The target was a DUF2255 family protein from the Terrabacteria group. Its site combined short strand segments, the loops around them and adjoining helices, presenting both aromatic and charged side chains to a helical minibinder of 90 residues.

Target sequence: MGAWTEDELRRIDGVQELAIAPVRRNGELRRATPIWVVRVDDDLYVRAAYGANKGWHGVARSSHQAQIRAGGVQKDVAIEDADAAVNDAVDAAYRTKYGHYASIVDSINDAEHRTTTLRLVP

Starting binder: MKEEIREKMNEKVKRYKELYEEELEEDPGGDEEIEEILRKIDRLEEIVERVNEDNAERVLEKLQFSLAFVEDEGEKLLVRMIFDLLEKLL

In silico complex, binder last:
């Protein structure tokens, strides 16, 4: 299991958008989609703010593989469903990073969207 | 209208347009989905250019209704961020 370097974590956490391109069933990358991303300790997490189990999220959960680009980092990652135990920490990370968009963060941290949480594994 | 808010809205539109244009250039074989998203962003750009204190409530209602028909998460995030910024005029 890979680990993010501190430089990668700082670069990715330091930008607003992460471009995620999950691997499709046929082995090709789906088009990249800009999404939000948060850091908790040495891990990176994403949620499907508005497209649960559709588009990028559905493909990512199905294949467990994606390519990401953020902050000058481009990397192939594994996609894992996050343990529900991390939800409170992930909620707090979204509030810290994106809290100036309060209504969006309220939505992304609700019970429904918590279930969409994915961990990005380098 | 407050120029700071308009500038922030313009920055977000420009940033997202660039992100999708990069994806189209990587696959110039014509991803119809990306092209449709870019057309929607162009229309949003026009809305941002024309919005003011007199029409802001009407624009907010239009944006809120349009969210039900947006299927791309990046586009939804953009529309929601524009909505939030525009609310600050009211």
């Amino acid at each position: 299991m890979g680990a993010w370097t501190e430089d990668e974590l700082r670069r990715i956490d330091g930008v607003q958008e992460l471009a995620i391109a999950p691997v499709r069933r046929n082995g090709e990358l789906r088009r990249a989609t800009p999404i939000w991303v948060v850091r908790v300790d040495d891990d990176l997490y994403v949620r499907a703010a508005y497209g649960a189990n559709k588009g990028w999220h559905g493909v990512a959960r199905s294949s467990h593989q994606a390519q990401i680009r953020a902050g000058g980092v481009q990397k192939d990652v594994a996609i894992e469903d996050a343990d529900a135990a991390v939800n409170d920490a992930v909620d707090a990370a979204y509030r810290t990073k994106y809290g100036h968009y309060a209504s969006i963060v309220d939505s992304i941290n609700d019970a429904e969207h918590r279930t969409t949480t994915l961990r990005l594994v380098p | 209208m407050k120029e700071e808010i308009r500038e922030k809205m313009n920055e977000k539109v420009k940033r997202y347009k660039e992100l999708y244009e990069e994806e189209l250039e990587e696959d110039p074989g014509g991803d119809e989905e990306i092209e449709e998203i870019l057309r929607k962003i162009d229309r949003l750009e026009e809305i941002v250019e024309r919005v003011n204190e007199d029409n802001a409530e009407r624009v907010l209602e239009k944006l809120q209704f349009s969210l039900a028909f947006v299927e791309d998460e990046g586009e939804k995030l953009l529309v929601r961020m524009i909505f939030d910024l525009l609310e600050k005029l009211l």

All structures and binding effects here were model predictions, and experiments might show otherwise. Each round mutated the parent, meaning the best design so far.

Following K8M in round 1, predicted binding was essentially unaltered. In the binder's first helix, lysine had made no steady contact, whereas methionine rested against target H100. That extra contact apparently added little, and the mutation was set aside.

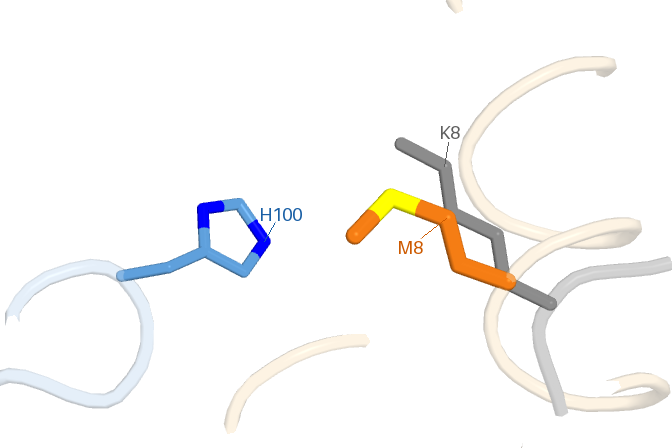
K8M beside target H100, with the old side chain gray, the new one orange and target residues blue. Throughout, dashed lines are the polar contacts of just the one model drawn; the text follows the consensus of the predictions, so the two can differ.

Swapped into the parent in round 2, Y16N, I34V, G74A and L85K severely impaired predicted binding. No reliable pose emerged. Binder Y16 had hydrogen-bonded to target E17 and lain against both it and P34, a reach that asparagine lacks. That loss was a plausible cause, though the other mutations could have contributed.

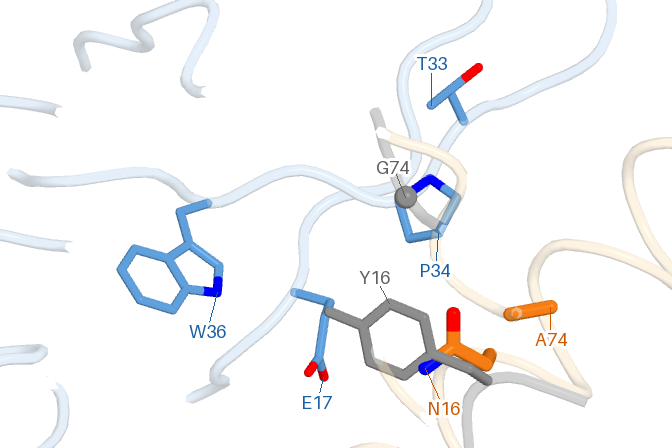
Y16N and G74A laid onto the parent's pose, near target E17, T33, P34 and W36.

Round 3 combined L19F, E23Y, D72S and K88I, which made for a far worse predicted binder. The model could not place it confidently. Binder E23 and D72 had formed salt bridges with target R69 and R31, respectively, and neutral replacements could not preserve that charge pairing. The bulkier phenylalanine may also have crowded target P34.

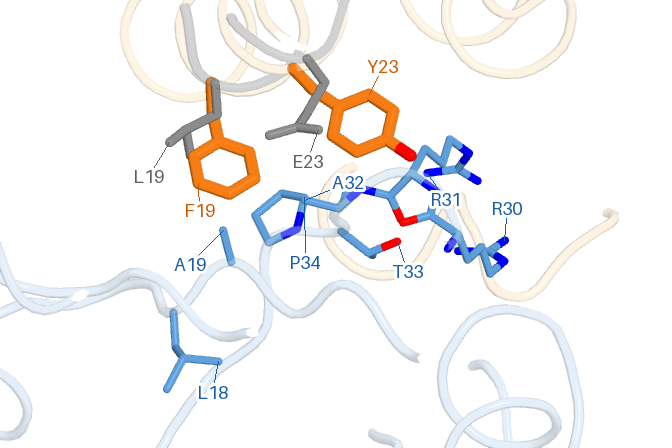
E23Y and L19F laid onto the parent's pose, near target A19 and R30 through P34.

Following L19Q, D31E, D72N and K76H in round 4, predicted binding was greatly reduced. Binder Q19 kept leucine's contact with target P34 but not E17. Neutral N72 gave up the salt bridge to target R31, and binder E33 stopped packing against that arginine. New contacts elsewhere, including ones to target A49 and Y50, apparently could not compensate.

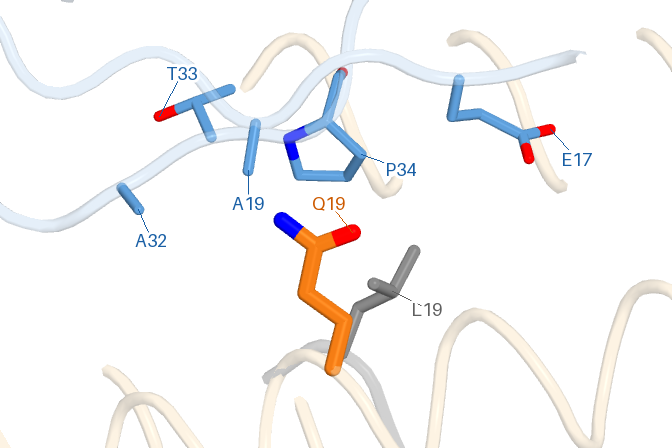
L19Q with target E17, A19, A32, T33 and P34.

Introduced alone in round 5, L77A sharply impaired predicted binding. This leucine in the binder's fourth helix had nestled against target I35 and W36, and with alanine there was no dependable pose. A methyl group was probably too small to cover that hydrophobic patch.

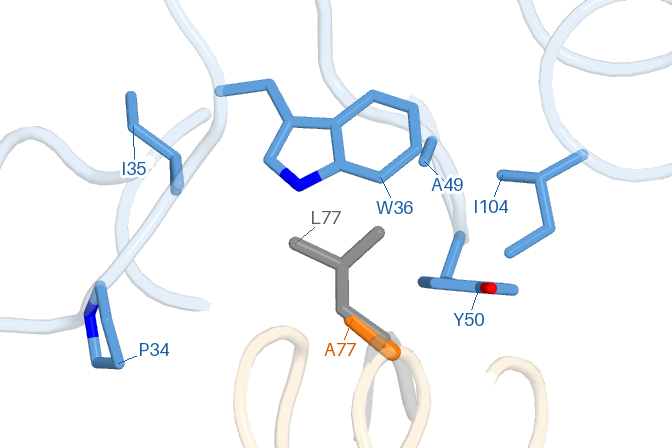
L77A among target P34, I35, W36, A49, Y50 and I104.

In round 6, I34V made for a better predicted binder. In the binder's second helix, valine leaned on target R31 just as isoleucine had, while binder E23 lost its salt bridge to target R69. The contacts did not explain the gain. This variant became the parent.

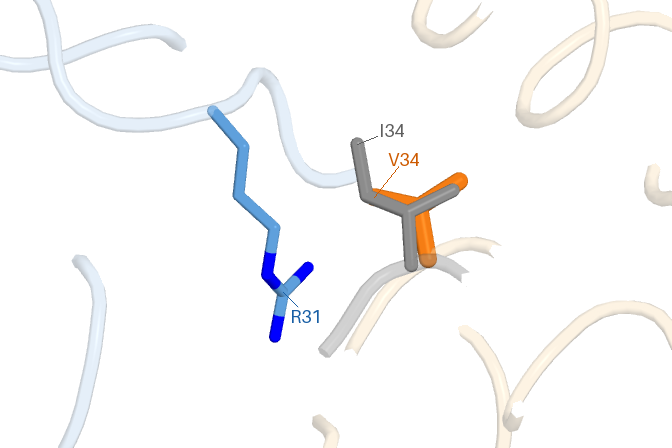
I34V beside target R31.

Following Y16N, L77V, M81W and D84I in round 7, predicted binding fell steeply. No convincing complex formed. Besides shortening binder Y16 and L77, the set put a rigid ring where flexible M81 had fitted against target W36 and Y101, and removed the hydrogen bond from binder D84 to target S103. Any of these could have mattered.

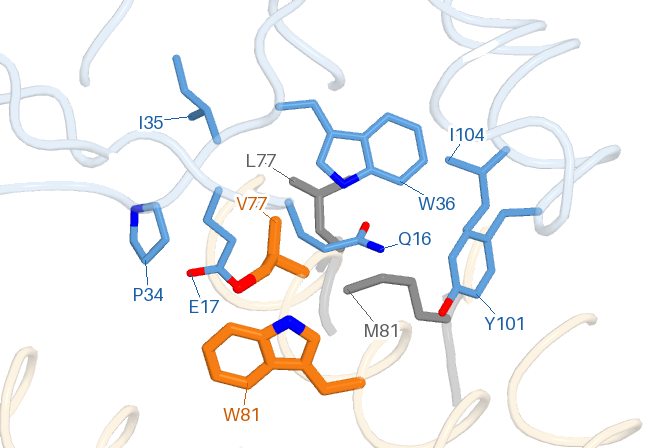
L77V and M81W near target P34, I35, W36, Y101 and I104.

Swapped into the parent in round 8, Y20W, E33Q, D84N and L85Y greatly weakened predicted binding. The pose became uncertain. Larger side chains replaced binder Y20, against target P34, and binder L85, against target Y101, while glutamine removed a charge that had paired with target R31. Crowding and lost attraction were both possible causes.

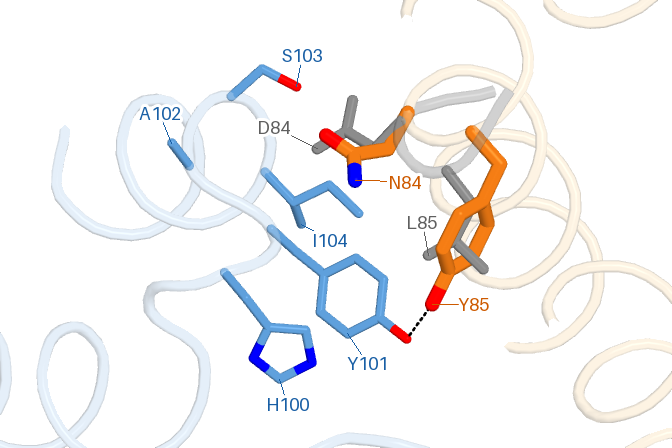
D84N and L85Y beside target H100 through I104.

Round 9's Y20R, E33K, L77F and L85I made for a much poorer predicted binder. Again the placement was unreliable. Lysine at binder position 33 would be expected to repel target R31, and phenylalanine may have overfilled the space beside target I35 and W36, though neither was tested alone.

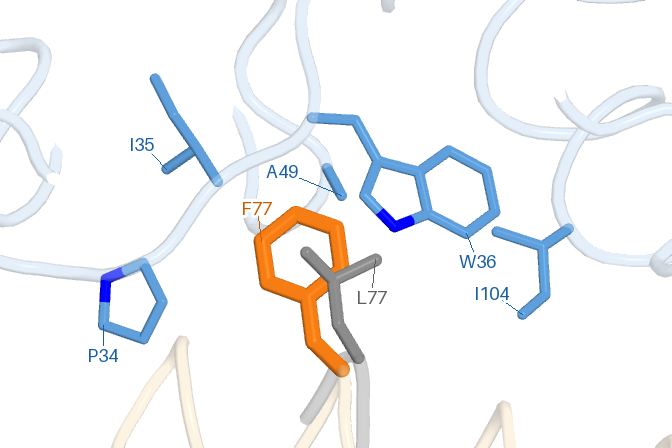
L77F laid onto the parent's pose, near target P34, I35, W36, A49 and I104.

Following V70I in round 10, predicted binding stayed about the same. Both side chains at this binder loop position only grazed target Y50, so the added carbon presumably found little to do. The parent was retained.

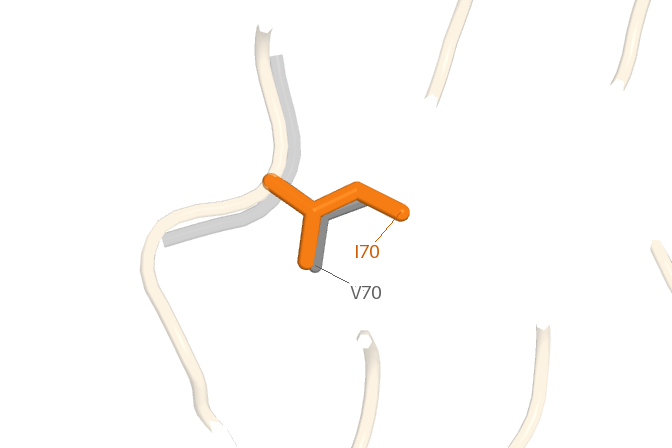
V70I, with no target residue close enough to be drawn.

Introduced together in round 11, R15H, D31T, E71W and R80T badly impaired predicted binding. Binder H15 offered target E17 a hydrogen bond in place of arginine's salt bridge, W71 lost glutamate's contact with target Y50, and T80 still touched target I104. Binder E33 and V34 also stopped packing against target R31, suggesting a looser hold in several places.

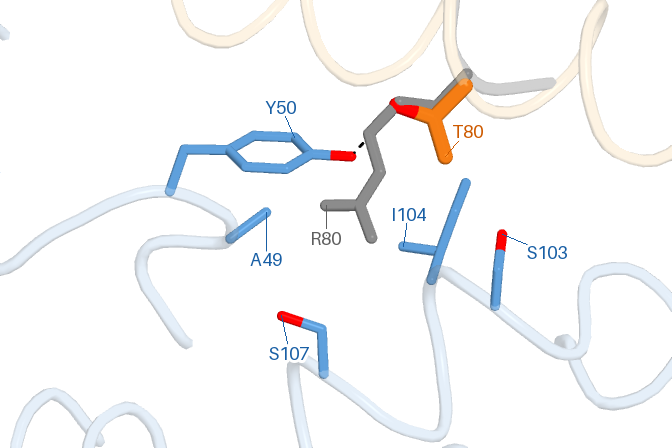
R80T with target A49, Y50, S103, I104 and S107.

In round 12, Y16N, E23Q, G74S and K76R made for a far weaker predicted binder. No trustworthy pose remained. Binder E23 had hydrogen-bonded to the backbone of target A32, and K76 had rested on target Y50. Every set containing Y16N had lost its pose, which pointed toward the tyrosine without isolating its role.

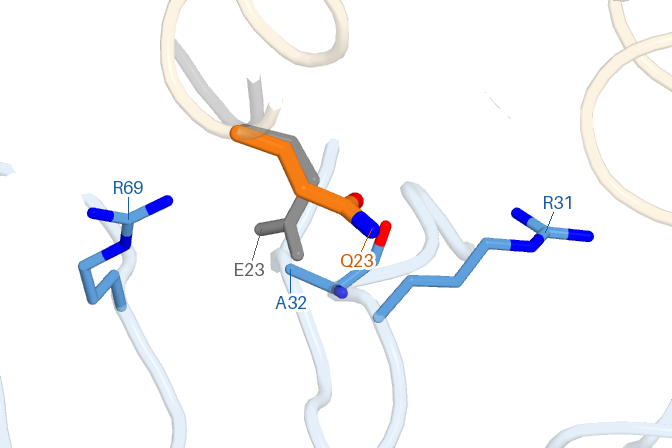
E23Q near target R31, A32 and R69.

Following D31P, E73F, R80K and K88R in round 13, predicted binding dropped sharply. The model found no secure placement. Binder E73 had hydrogen-bonded to target W56 and the backbone of A49. Phenylalanine could make neither bond, a likely contributor among these mutations.

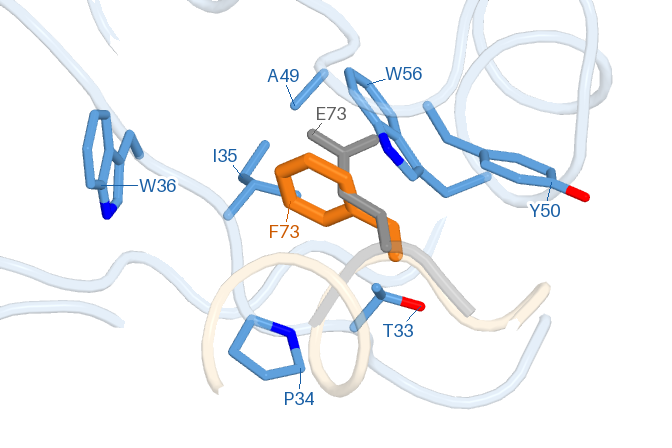
E73F laid onto the parent's pose, near target I35, W36, A49, Y50 and W56.

Swapped into the parent that carried V34, K8M did not appreciably alter predicted binding in round 14. Methionine again reached target H100 where lysine had no lasting partner, suggesting that this contact was peripheral. The parent stayed as it was.

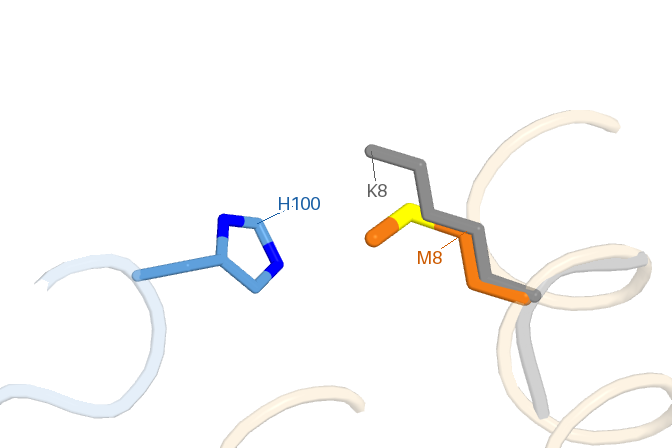
K8M beside target H100.

In round 15, L19V made for an essentially unchanged predicted binder. Valine kept leucine's contact with target P34 and traded target E17 for A32. Either aliphatic side chain seemed adequate, and the mutation was not kept.

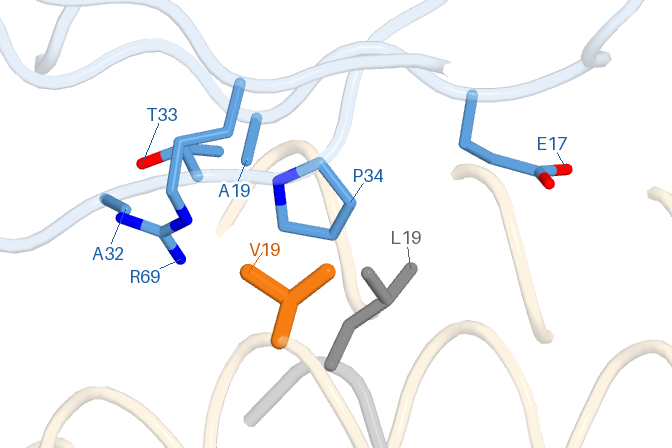
L19V with target E17, A19, A32, T33, P34 and R69.

Following K8M, L19V, E32P and E73D in round 16, predicted binding was enhanced. The shorter binder D73 kept the hydrogen bonds to target W56 and the A49 backbone, added one to the Y50 backbone, and left target I35. Binder L77 gained contact with target A49, and R80 hydrogen-bonded to target S107. Meanwhile, binder K12 lost its salt bridge to target E17, and K76 left target Y50.

Binder V19 again met target A32 and P34, while neither M8 nor P32 made steady contact. Since K8M and L19V had each been neutral alone, aspartate's fit to the target loop was an appealing explanation, but the proline or the combination could have been responsible. The whole set passed into the new parent.

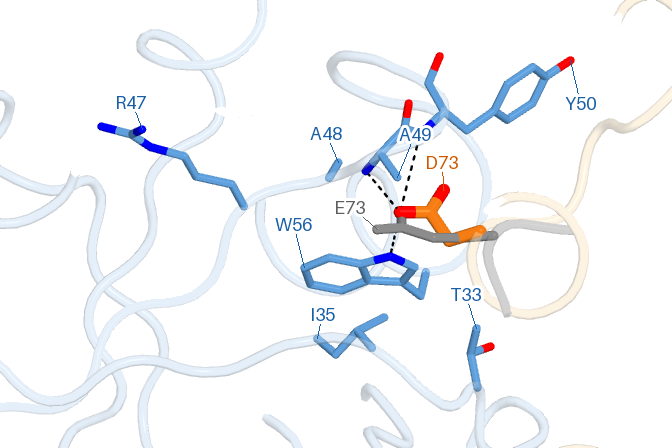
E73D with target I35, R47, A48, A49, Y50 and W56.

Swapped into this parent in round 17, E33D left predicted binding about the same. The shorter acid lost its packing and salt bridge with target R31, but binder D31 took up a salt bridge to that arginine, and K76 returned to target Y50. These gains may have offset the loss, and the parent was retained.

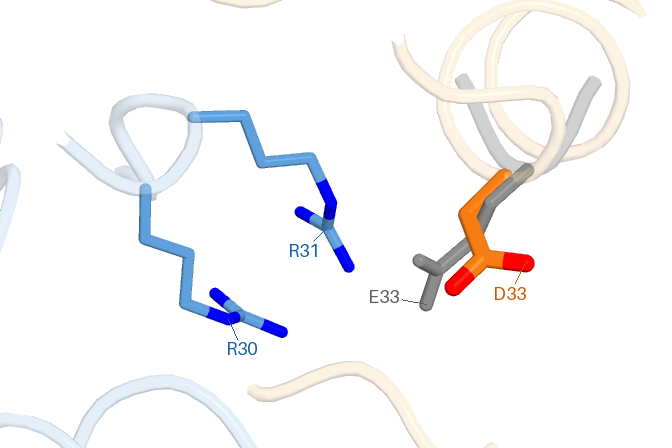
E33D near target R30 and R31.

The best design was therefore that of round 16, carrying K8M, L19V, E32P, I34V and E73D. It had a confidently modelled interface and better predicted binding than the start.

Final binder: MKEEIREMMNEKVKRYKEVYEEELEEDPGGDPEVEEILRKIDRLEEIVERVNEDNAERVLEKLQFSLAFVEDDGEKLLVRMIFDLLEKLL

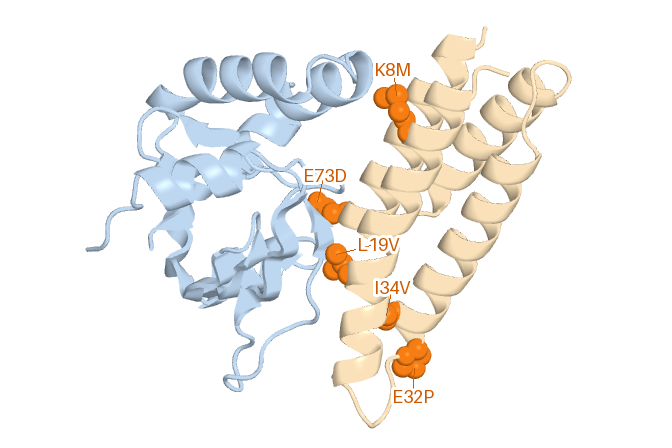
The final complex, with the target pale blue, the binder pale orange and side chains that differ from the start shown as orange spheres.

For this target, the predictions favored leucine at binder position 77 against target I35 and W36, flanked by M81 and L85 around target Y101. At binder position 73 they favored an acid, aspartate in the best design, accepting hydrogen bonds from target W56 and the A49–Y50 backbone. Binder R80 and D84 added polar contacts to target S103 and S107.

Along the binder's first helix, the preferred arrangement had Y16, Y20 and a modest aliphatic residue at position 19 covering target P34, with R15 paired to target E17. Target R31 was best met by acids, such as binder D72 and E33, with valine preferred to isoleucine at binder position 34. Binder positions 8 and 70 offered little on their own.

The clearest thing to avoid was shrinking binder L77 to alanine. With less certainty, because the mutations came in groups, the predictions also disfavored replacing binder Y16 with asparagine, putting bulky aromatics at binder positions 73, 77 or 81, and neutralizing or reversing the charges facing target R31.